The target is an antibiotic biosynthesis monooxygenase family protein from Pseudovibrio, or possibly one domain of it.

Target sequence: MTKQALEVVEFKLKEGANRDAFMAAAHKTEAFVRGLDGFVNRTLSCSADNTWLDVVEWRDMAAAKEAGKKFMASEHVVEFCSFIDMDSTRMQHLSTHMKM

The site is mainly helical, running from Gly68 to Met86, with contributions from Lys14, Ala17, Ala21 and the strand residue Met91. The binder is an antibody Fv.

Starting design: VH: QVQLQQSDAELVKPGASVKISCKASGYTSPVNIYHWAKQKPEQGLEWIGYINADYGLTKYNEKFKGKATLTADKSSSTAYMQLNSLTSEDSAVYFCKRGLLGHWGQGTTLTVSS VL: DIQMTQSPASLSVSVGETVTITCRASENIEEALAWYQQKQGKSPQLLVYAADTLADGVPSRFSGSGSGTQYSLKINSLQSEDFGSYYCQHYYFNRYTFGGGTRLEIK

Backbone model:
């Protein structure tokens, strides 16, 4: 039985980054991300202290890994990443054990 | 046909500054991210940093913070790199590239003569 | 920062031989790796990206492979135009680091 996987990325934006421009860049990635094999769902959220969380759900861990290989081939993903303070970034791949 | 045209070779004195340009033409992609790299004759390539020309967002290799300043003019599709407080260690060929998988420009030779 | 260790630093080989060049990353870069060829006096030219995908127009005698922290570029049946320098570069997580390079010289 193959468990679904979550790719969870926590980050802050670069100093001076415009939030509306960042959200526009995020929306430009939608068609690419939706087209990746094994994509299930994506939620991009922001906390009150301006910490962002990008959660992408994949069919399984193998799909998440294969999708990762393709991310930087997308110019829209590269643009999206240019807004991010990468020193603030933490990423995890998690196996889903329960979903309601 | 996509092209990157870099400014001409520079011969400068120690302590001066120089500004190298990189003009893009023929690109259809809306993403305006320019990368810069350094290559000394006896050494390999070093990544300097990039600029997102649309928003002025930069990232620098830590070794080049304070040495290099990246700017861009979106309307002319031109990226710039200024190098400050030049020494003989800055003598190198400098390359620019637009986009992750784009072609590098022809290079700009900088000679810092003591 | 992710360090890239490229080996060997130089090779002296003959036309028709097969060459393998390696890069080791200090941490997992999830196949976010490119290979460049640079002929003397010229700018770098992209050969491979995503560890194993040939760029357009690159001859099939070039191949890339690897995963995690270890990557290789293989050149089968070397041609005279293949002599020059080769560099790996990772582009993992919006960071960009070149390996030290490999000079491929005619024997």
């Amino acid at each position: 039985m193959t468990k679904q996987a979550l790719e969870v990325v926590e980050f802050k934006l670069k100093e001076g980054a415009n939030r509306d421009a960042f959200m526009a860049a995020a929306h430009k990635t939608e068609a690419f991300v939706r087209g990746l094999d094994g994509f299930v769902n994506r939620t991009l959220s922001c906390s009150a202290d301006n910490t962002w969380l990008d959660v992408v759900e994949w069919r399984d861990m193998a799909a998440a890994k294969e999708a990762g290989k393709k991310f930087m081939a997308s110019e829209h993903v590269v643009e999206f990443c240019s807004f991010i303070d990468m020193d603030s970034t933490r990423m995890q791949h998690l196996s889903t054990h329960m979903k309601m | 046909q996509v092209q990157l045209q870099q400014s001409d070779a520079e011969l400068v004195k120690p302590g001066a500054s120089v500004k190298i340009s990189c003009k893009a033409s023929g690109y259809t992609s809306p993403v305006n991210i320019y990368h810069w790299a350094k290559q000394k004759p006896e050494q390999g390539l070093e990544w300097i940093g990039y600029i997102n020309a649309d928003y002025g967002l930069t990232k620098y290799n830590e070794k080049f913070k304070g040495k290099a300043t990246l700017t861009a003019d979106k309307s002319s599709s031109t990226a710039y790199m200024q190098l400050n407080s030049l020494t003989s260690e800055d003598s190198a060929v400098y390359f620019c590239k637009r986009g992750l998988l784009g072609h590098w420009g022809q290079g700009t030779t900088l000679t810092v003569s003591s | 920062d992710i360090q890239m260790t490229q080996s060997p630093a130089s090779l002296s080989v003959s036309v028709g031989e097969t060459v393998t060049i390696t890069c080791r990353a200090s941490e997992n870069i999830e196949e976010a790796l490119a290979w460049y060829q640079q002929k003397q006096g010229k700018s770098p030219q992209l050969l491979v990206y995503a560890a194993d995908t040939l760029a357009d127009g690159v001859p099939s005698r070039f191949s890339g492979s690897g995963s995690g922290t270890q990557y290789s570029l293989k050149i089968n049946s070397l041609q005279s135009e293949d002599f020059g320098s080769y560099y790996c570069q990772h582009y993992y997580f919006n960071r960009y680091t070149f390996g030290g390079g490999t000079r491929l010289e005619i024997k």

Binder residues are marked HC (heavy chain) or LC (light chain), and unmarked residues belong to the target. Numbering is sequential along each chain. All structures and binding effects are computed, and none has been tested by experiment. Each variant is made from the running best, initially the starting design, and compared with it.

## Variant 1: HC L57Y

With HC L57Y, predicted affinity decreases. HC Leu57, in CDR-H2, rests against Lys14, Ala17 and Phe83. Tyrosine keeps the latter two and hydrogen-bonds to the Asn18 backbone, but leaves Lys14. A rigid ring may fit here less well than an aliphatic chain.

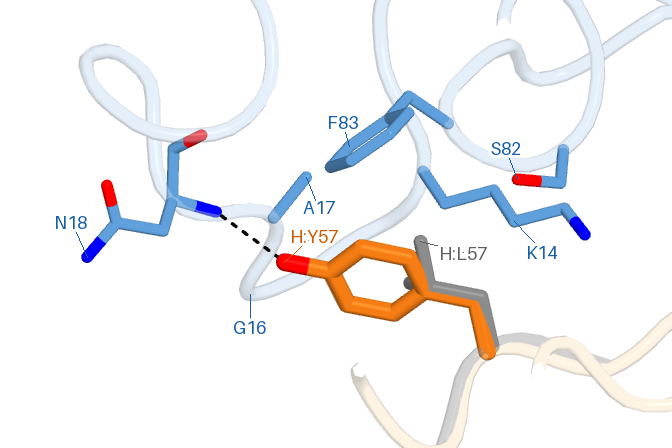
HC L57Y near Lys14, Ala17, Asn18 and Phe83, with the old side chain gray, the new one orange and target residues blue. The close-ups each come from a single predicted structure, whose polar contacts are dashed; the text follows the consensus of the predictions, so the two can differ.

## Variant 2: HC I33F

HC I33F makes the design less likely to bind, by the model. HC Ile33, in CDR-H1, touches Val78. Phenylalanine also reaches Glu79 and Ser82, while HC Leu57 loses Ala17. The added bulk meets polar residues and may displace neighboring contacts.

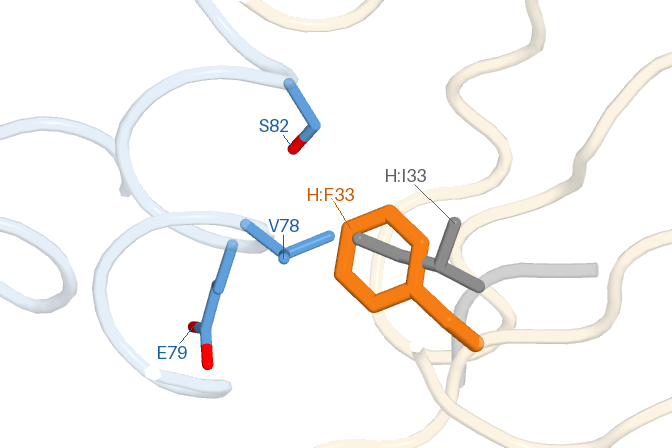
HC I33F beside Val78, Glu79 and Ser82.

## Variant 3: HC L57V + LC F93Y

Combining HC L57V + LC F93Y lowers predicted affinity. The shorter valine retains only Phe83. In CDR-L3, LC Tyr93 keeps Met86 but exchanges Met91 for Met72 and Thr89, and the salt bridge from LC Arg95 to Asp87 disappears. Either mutation could be responsible.

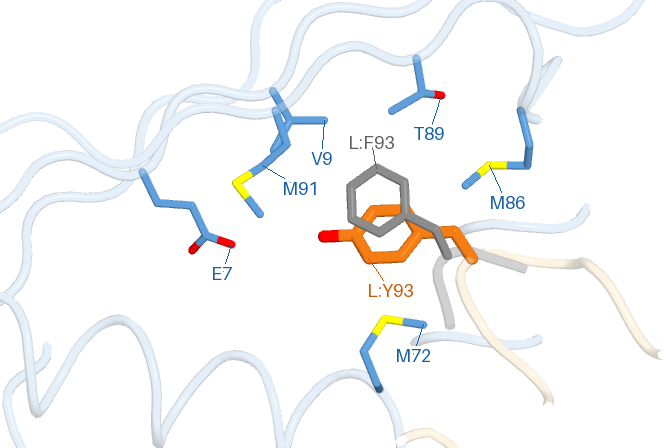
LC F93Y among Met72, Met86, Thr89 and Met91.

## Variant 4: HC Y55F + HC L57H

The pair HC Y55F + HC L57H is less likely to bind, by the model. HC Phe55 preserves the tyrosine's contacts with Ala21 and Phe83, whereas HC His57 gives up Lys14 and Ala17. This makes histidine the likelier cause, although it is not tested alone.

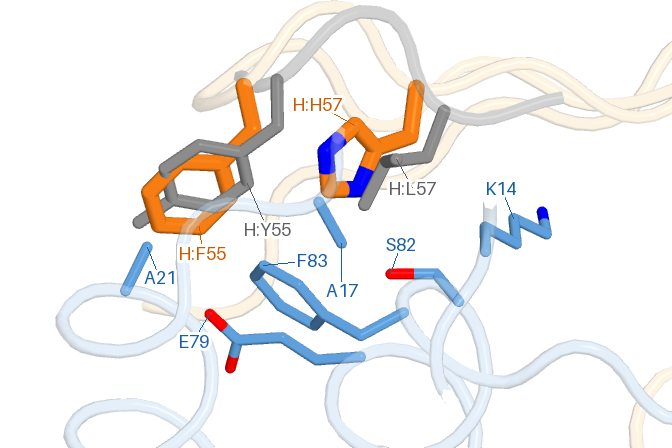
HC Y55F + HC L57H with Lys14, Ala17, Ala21 and Phe83.

## Variant 5: HC V31K + LC Y96L

HC V31K + LC Y96L leaves predicted affinity about the same. HC Val31 lies against Glu75 and Glu79, but lysine touches only Glu75 and forms no salt bridge. LC Leu96 loses the tyrosine's marginal contact with Met72 and Val78. Gains elsewhere, including a salt bridge from HC Lys59 to Asp87, may offset the losses. The starting design remains the running best.

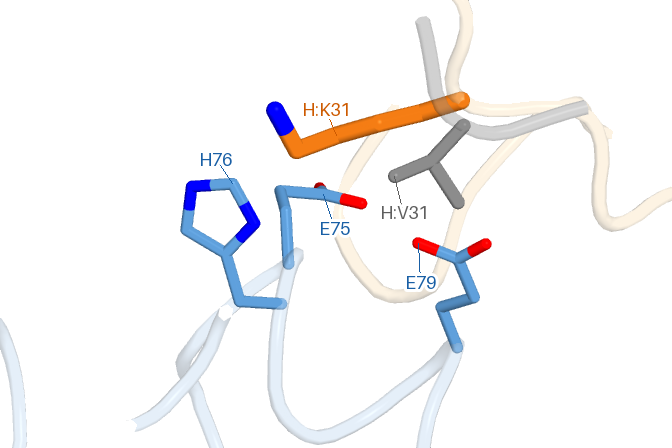
HC V31K near Glu75, His76 and Glu79.

## Variant 6: HC L101F

With HC L101F, predicted affinity increases. HC Leu101, in CDR-H3, has no consistent target contact, while phenylalanine reaches Ala73. LC Tyr91 also gains Ala73, and LC Tyr92 gains Met72. The larger ring plausibly helps both chains settle against this nonpolar patch. This variant becomes the running best.

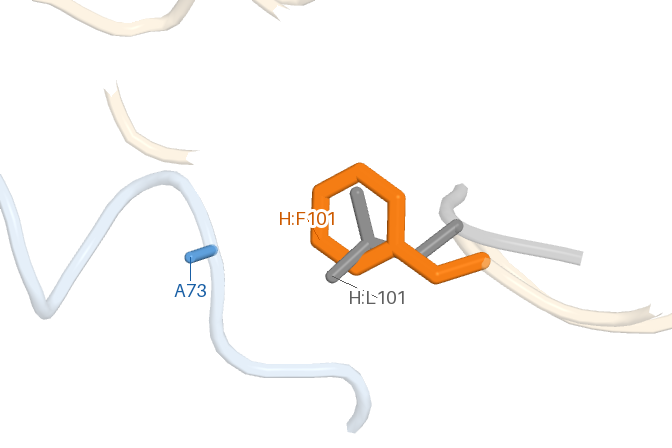
HC L101F beside Ala73.

## Variant 7: HC L57M + LC E31S

For HC L57M + LC E31S, the model shows essentially no change in affinity. Methionine keeps the leucine's current contacts, Ala17 and Phe83, and adds Lys14 and Ser82. LC Ser31, in CDR-L1, still touches Lys69 but cannot form the glutamate's salt bridge. The effects may cancel, or each may be small. Neither mutation is kept.

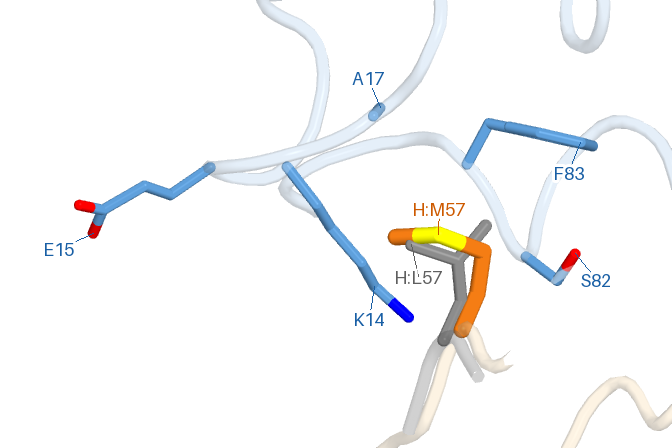
HC L57M with Lys14, Ala17, Ser82 and Phe83.

## Variant 8: HC N52D + LC Y92N

HC N52D + LC Y92N sharply decreases predicted affinity. HC Asn52 hydrogen-bonds to Ser82. Aspartate loses that bond and puts a negative charge against Glu79, which already has HC Asp54 nearby. The hydrogen bonds from HC Tyr50 and HC Thr58 to Lys14 also vanish, and LC Asn92 only grazes Met72. Charge repulsion and lost nonpolar contact may both contribute.

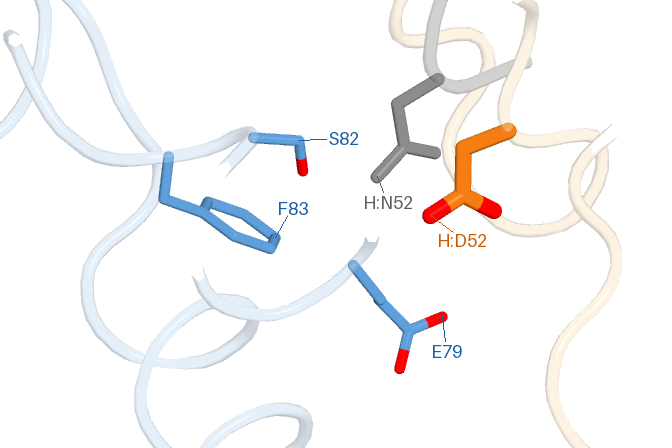
HC N52D near Glu79, Ser82 and Phe83.

## Variant 9: HC I33L + HC T58D

With HC I33L + HC T58D, binding becomes less likely, by the model. HC Ile33 now contacts Val78 and Glu79, which leucine scarcely reaches. HC Asp58 retains the threonine's backbone hydrogen bond to Lys14. Together with variant 2, this suggests that isoleucine's shape matters, though the aspartate may carry its own cost.

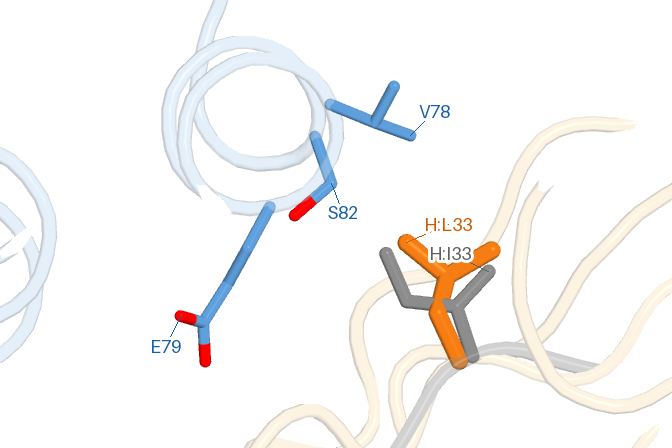
HC I33L beside Val78, Glu79 and Ser82.

## Variant 10: HC V31N + LC N94E

HC V31N + LC N94E raises predicted affinity. Where valine merely touches Glu75, HC Asn31 hydrogen-bonds to its side chain and backbone and also contacts Glu79. An amide is a natural hydrogen donor for this acidic surface. LC Glu94 keeps the asparagine's contacts with Cys81 and Met86. The new bonds offer an explanation, but neither mutation is isolated. Both enter the running best.

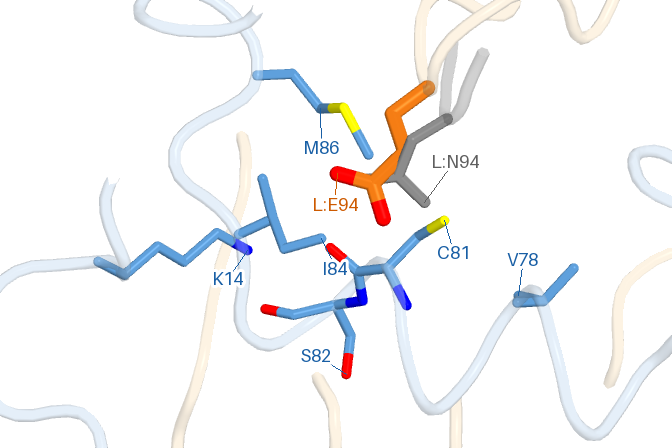
LC N94E with Lys14, Cys81 and Met86.

## Variant 11: HC P30S + HC I33F

The combination HC P30S + HC I33F decreases predicted affinity. Serine largely gives up the proline's contact with Glu75. HC Phe33 again extends from Val78 to Glu79 and Ser82, and HC Asn31 loses Glu79. Since HC I33F is unfavorable alone, the serine's share is uncertain.

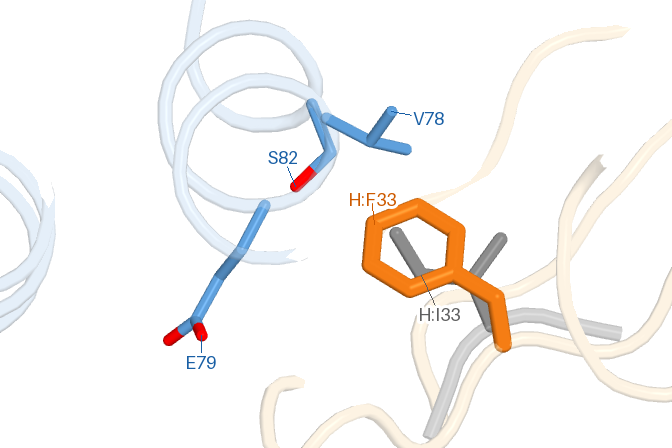
HC I33F against Val78, Glu79 and Ser82.

## Variant 12: HC Y55E + LC E94G

HC Y55E + LC E94G is about as likely to bind as the running best, by the model. HC Glu55 keeps Phe83 but loses Ala21, while LC Gly94 leaves Cys81 and only brushes Met86. A new salt bridge from LC Asp52 to Lys69 may compensate, or these positions may simply be tolerant. The pair is not retained.

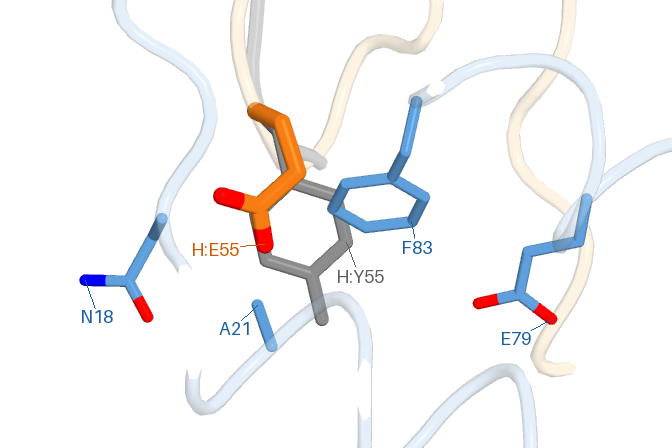
HC Y55E near Ala21 and Phe83.

## Variant 13: HC F101L + LC E94D

With HC F101L + LC E94D, predicted affinity falls. The restored HC Leu101 touches Ala73 this time, and the shorter LC Asp94 keeps Met86 but loses Cys81. Variant 6 points to removal of the ring as a likely cause, suggesting that phenylalanine offers more than simply reaching Ala73.

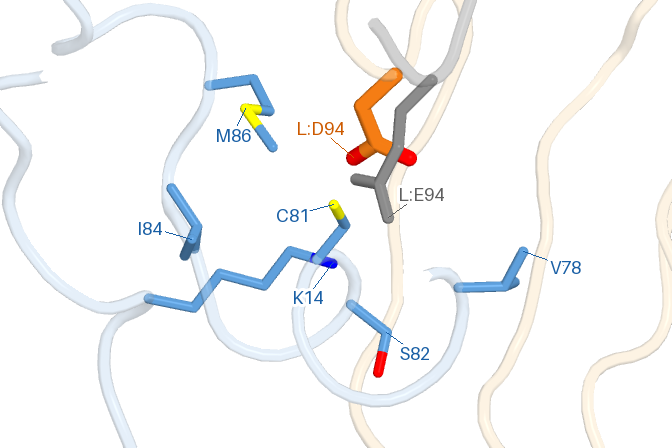
LC E94D beside Cys81 and Met86.

## Variant 14: HC S29A + LC F93W

HC S29A + LC F93W is more likely to bind, by the model. At HC position 29, neither serine nor alanine makes a lasting contact here. LC Phe93 touches Met72, Thr89 and Met91, and tryptophan trades Thr89 for Phe71 and Cys81. Its broad indole ring appears well matched to these aromatic and sulfur-containing side chains, although the alanine could contribute indirectly. The pair joins the running best.

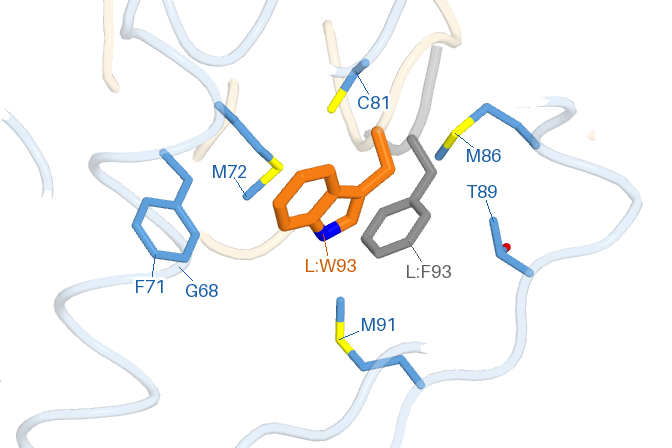
LC F93W among Phe71, Met72, Cys81 and Met91.

## Variant 15: HC F101L + LC Y91L

HC F101L + LC Y91L causes a large drop in predicted affinity. HC Leu101 still reaches Ala73 and gains a backbone hydrogen bond to Glu75. LC Leu91, however, loses Ala73 and most of the tyrosine's contact with Met72. LC Ala32 and LC Tyr92 also leave Met72, and LC Trp93 leaves Phe71. Removing both rings seems to loosen the whole nonpolar cluster.

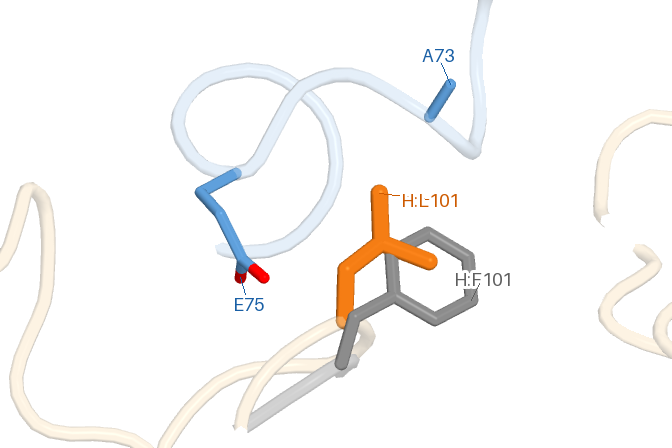
HC F101L near Ala73 and Glu75.

## Variant 16: HC N31K + LC Y92V

For HC N31K + LC Y92V, predicted affinity decreases. Lysine touches Glu75 but loses the asparagine's hydrogen bonds and, as in variant 5, forms no salt bridge. LC Val92 loses Met72, while HC Ile33 slips away from Val78 and Glu79. Either mutation could account for the decline.

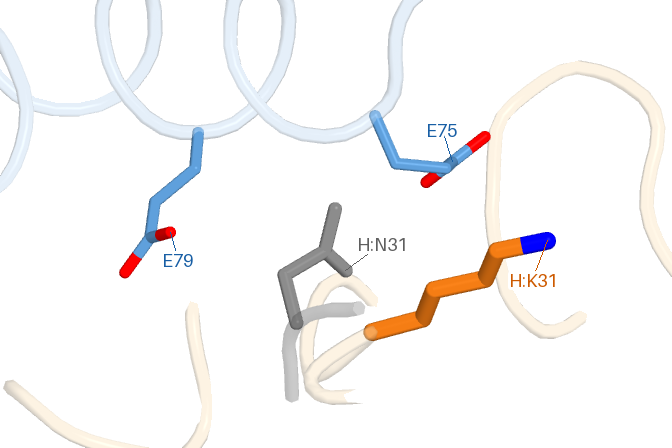
HC N31K beside Glu75 and Glu79.

## Variant 17: HC Y50P

HC Y50P makes binding less likely, by the model. HC Tyr50 hydrogen-bonds to Lys14 and lies against Ser82. Proline does neither and may also distort the backbone. LC Glu94 gains a salt bridge to Lys14, but LC Glu31 loses its own to Lys69, suggesting a wider shift across the interface.

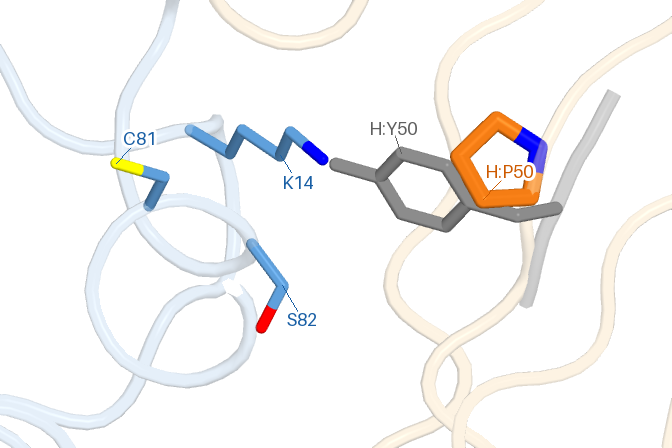
HC Y50P with Lys14, Cys81 and Ser82.

## Variant 18: HC Y55W

With HC Y55W, predicted affinity is essentially unchanged. Tryptophan keeps the tyrosine's contacts with Ala21 and Phe83 and adds Asn18. As in variant 12, this position seems accommodating, and the mutation is not kept.

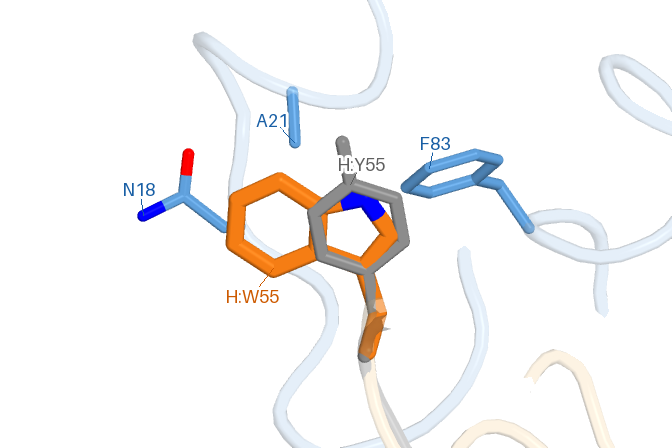
HC Y55W near Asn18, Ala21 and Phe83.

## The final design

The best design overall is variant 14, which carries HC S29A + HC V31N + HC L101F + LC F93W + LC N94E. By the model, it is far more likely to bind than the starting design, and its interface is predicted with confidence.

Final design: VH: QVQLQQSDAELVKPGASVKISCKASGYTAPNNIYHWAKQKPEQGLEWIGYINADYGLTKYNEKFKGKATLTADKSSSTAYMQLNSLTSEDSAVYFCKRGLFGHWGQGTTLTVSS VL: DIQMTQSPASLSVSVGETVTITCRASENIEEALAWYQQKQGKSPQLLVYAADTLADGVPSRFSGSGSGTQYSLKINSLQSEDFGSYYCQHYYWERYTFGGGTRLEIK

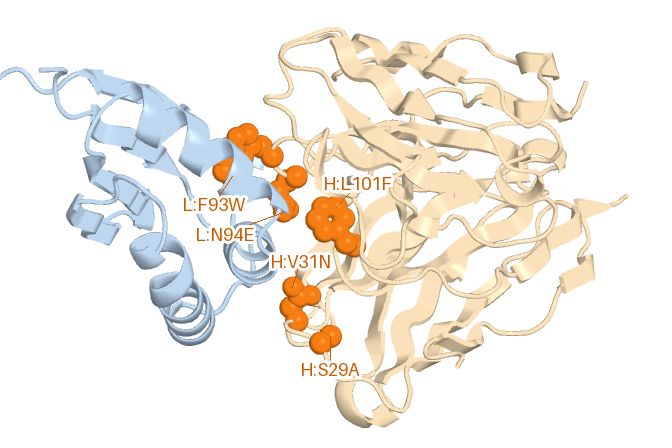
The final complex, with the target pale blue, the binder pale orange and side chains that differ from the start as orange spheres.

The predictions favor aromatic side chains over the nonpolar patch formed by Phe71, Met72, Ala73, Cys81 and Met91. HC Phe101 has the most direct support. LC Trp93, LC Tyr91 and LC Tyr92 also appear useful, though the evidence comes from paired mutations.

Around Glu75, Glu79, Ser82 and Lys14, they favor neutral hydrogen-bonding groups: HC Asn31, HC Asn52 and HC Tyr50. Aliphatic side chains of the right shape complete the interface, with HC Ile33 on Val78 and leucine, or perhaps methionine, at HC position 57 against Ala17 and Phe83. HC position 55 and LC position 94 appear more tolerant.

The predictions argue against rings at HC positions 33 and 57, proline at HC position 50, an acid at HC position 52 beside Glu79, and smaller replacements for the aromatics around Met72 and Ala73. Lysine at HC position 31 shows no predicted benefit, despite its acidic neighbors.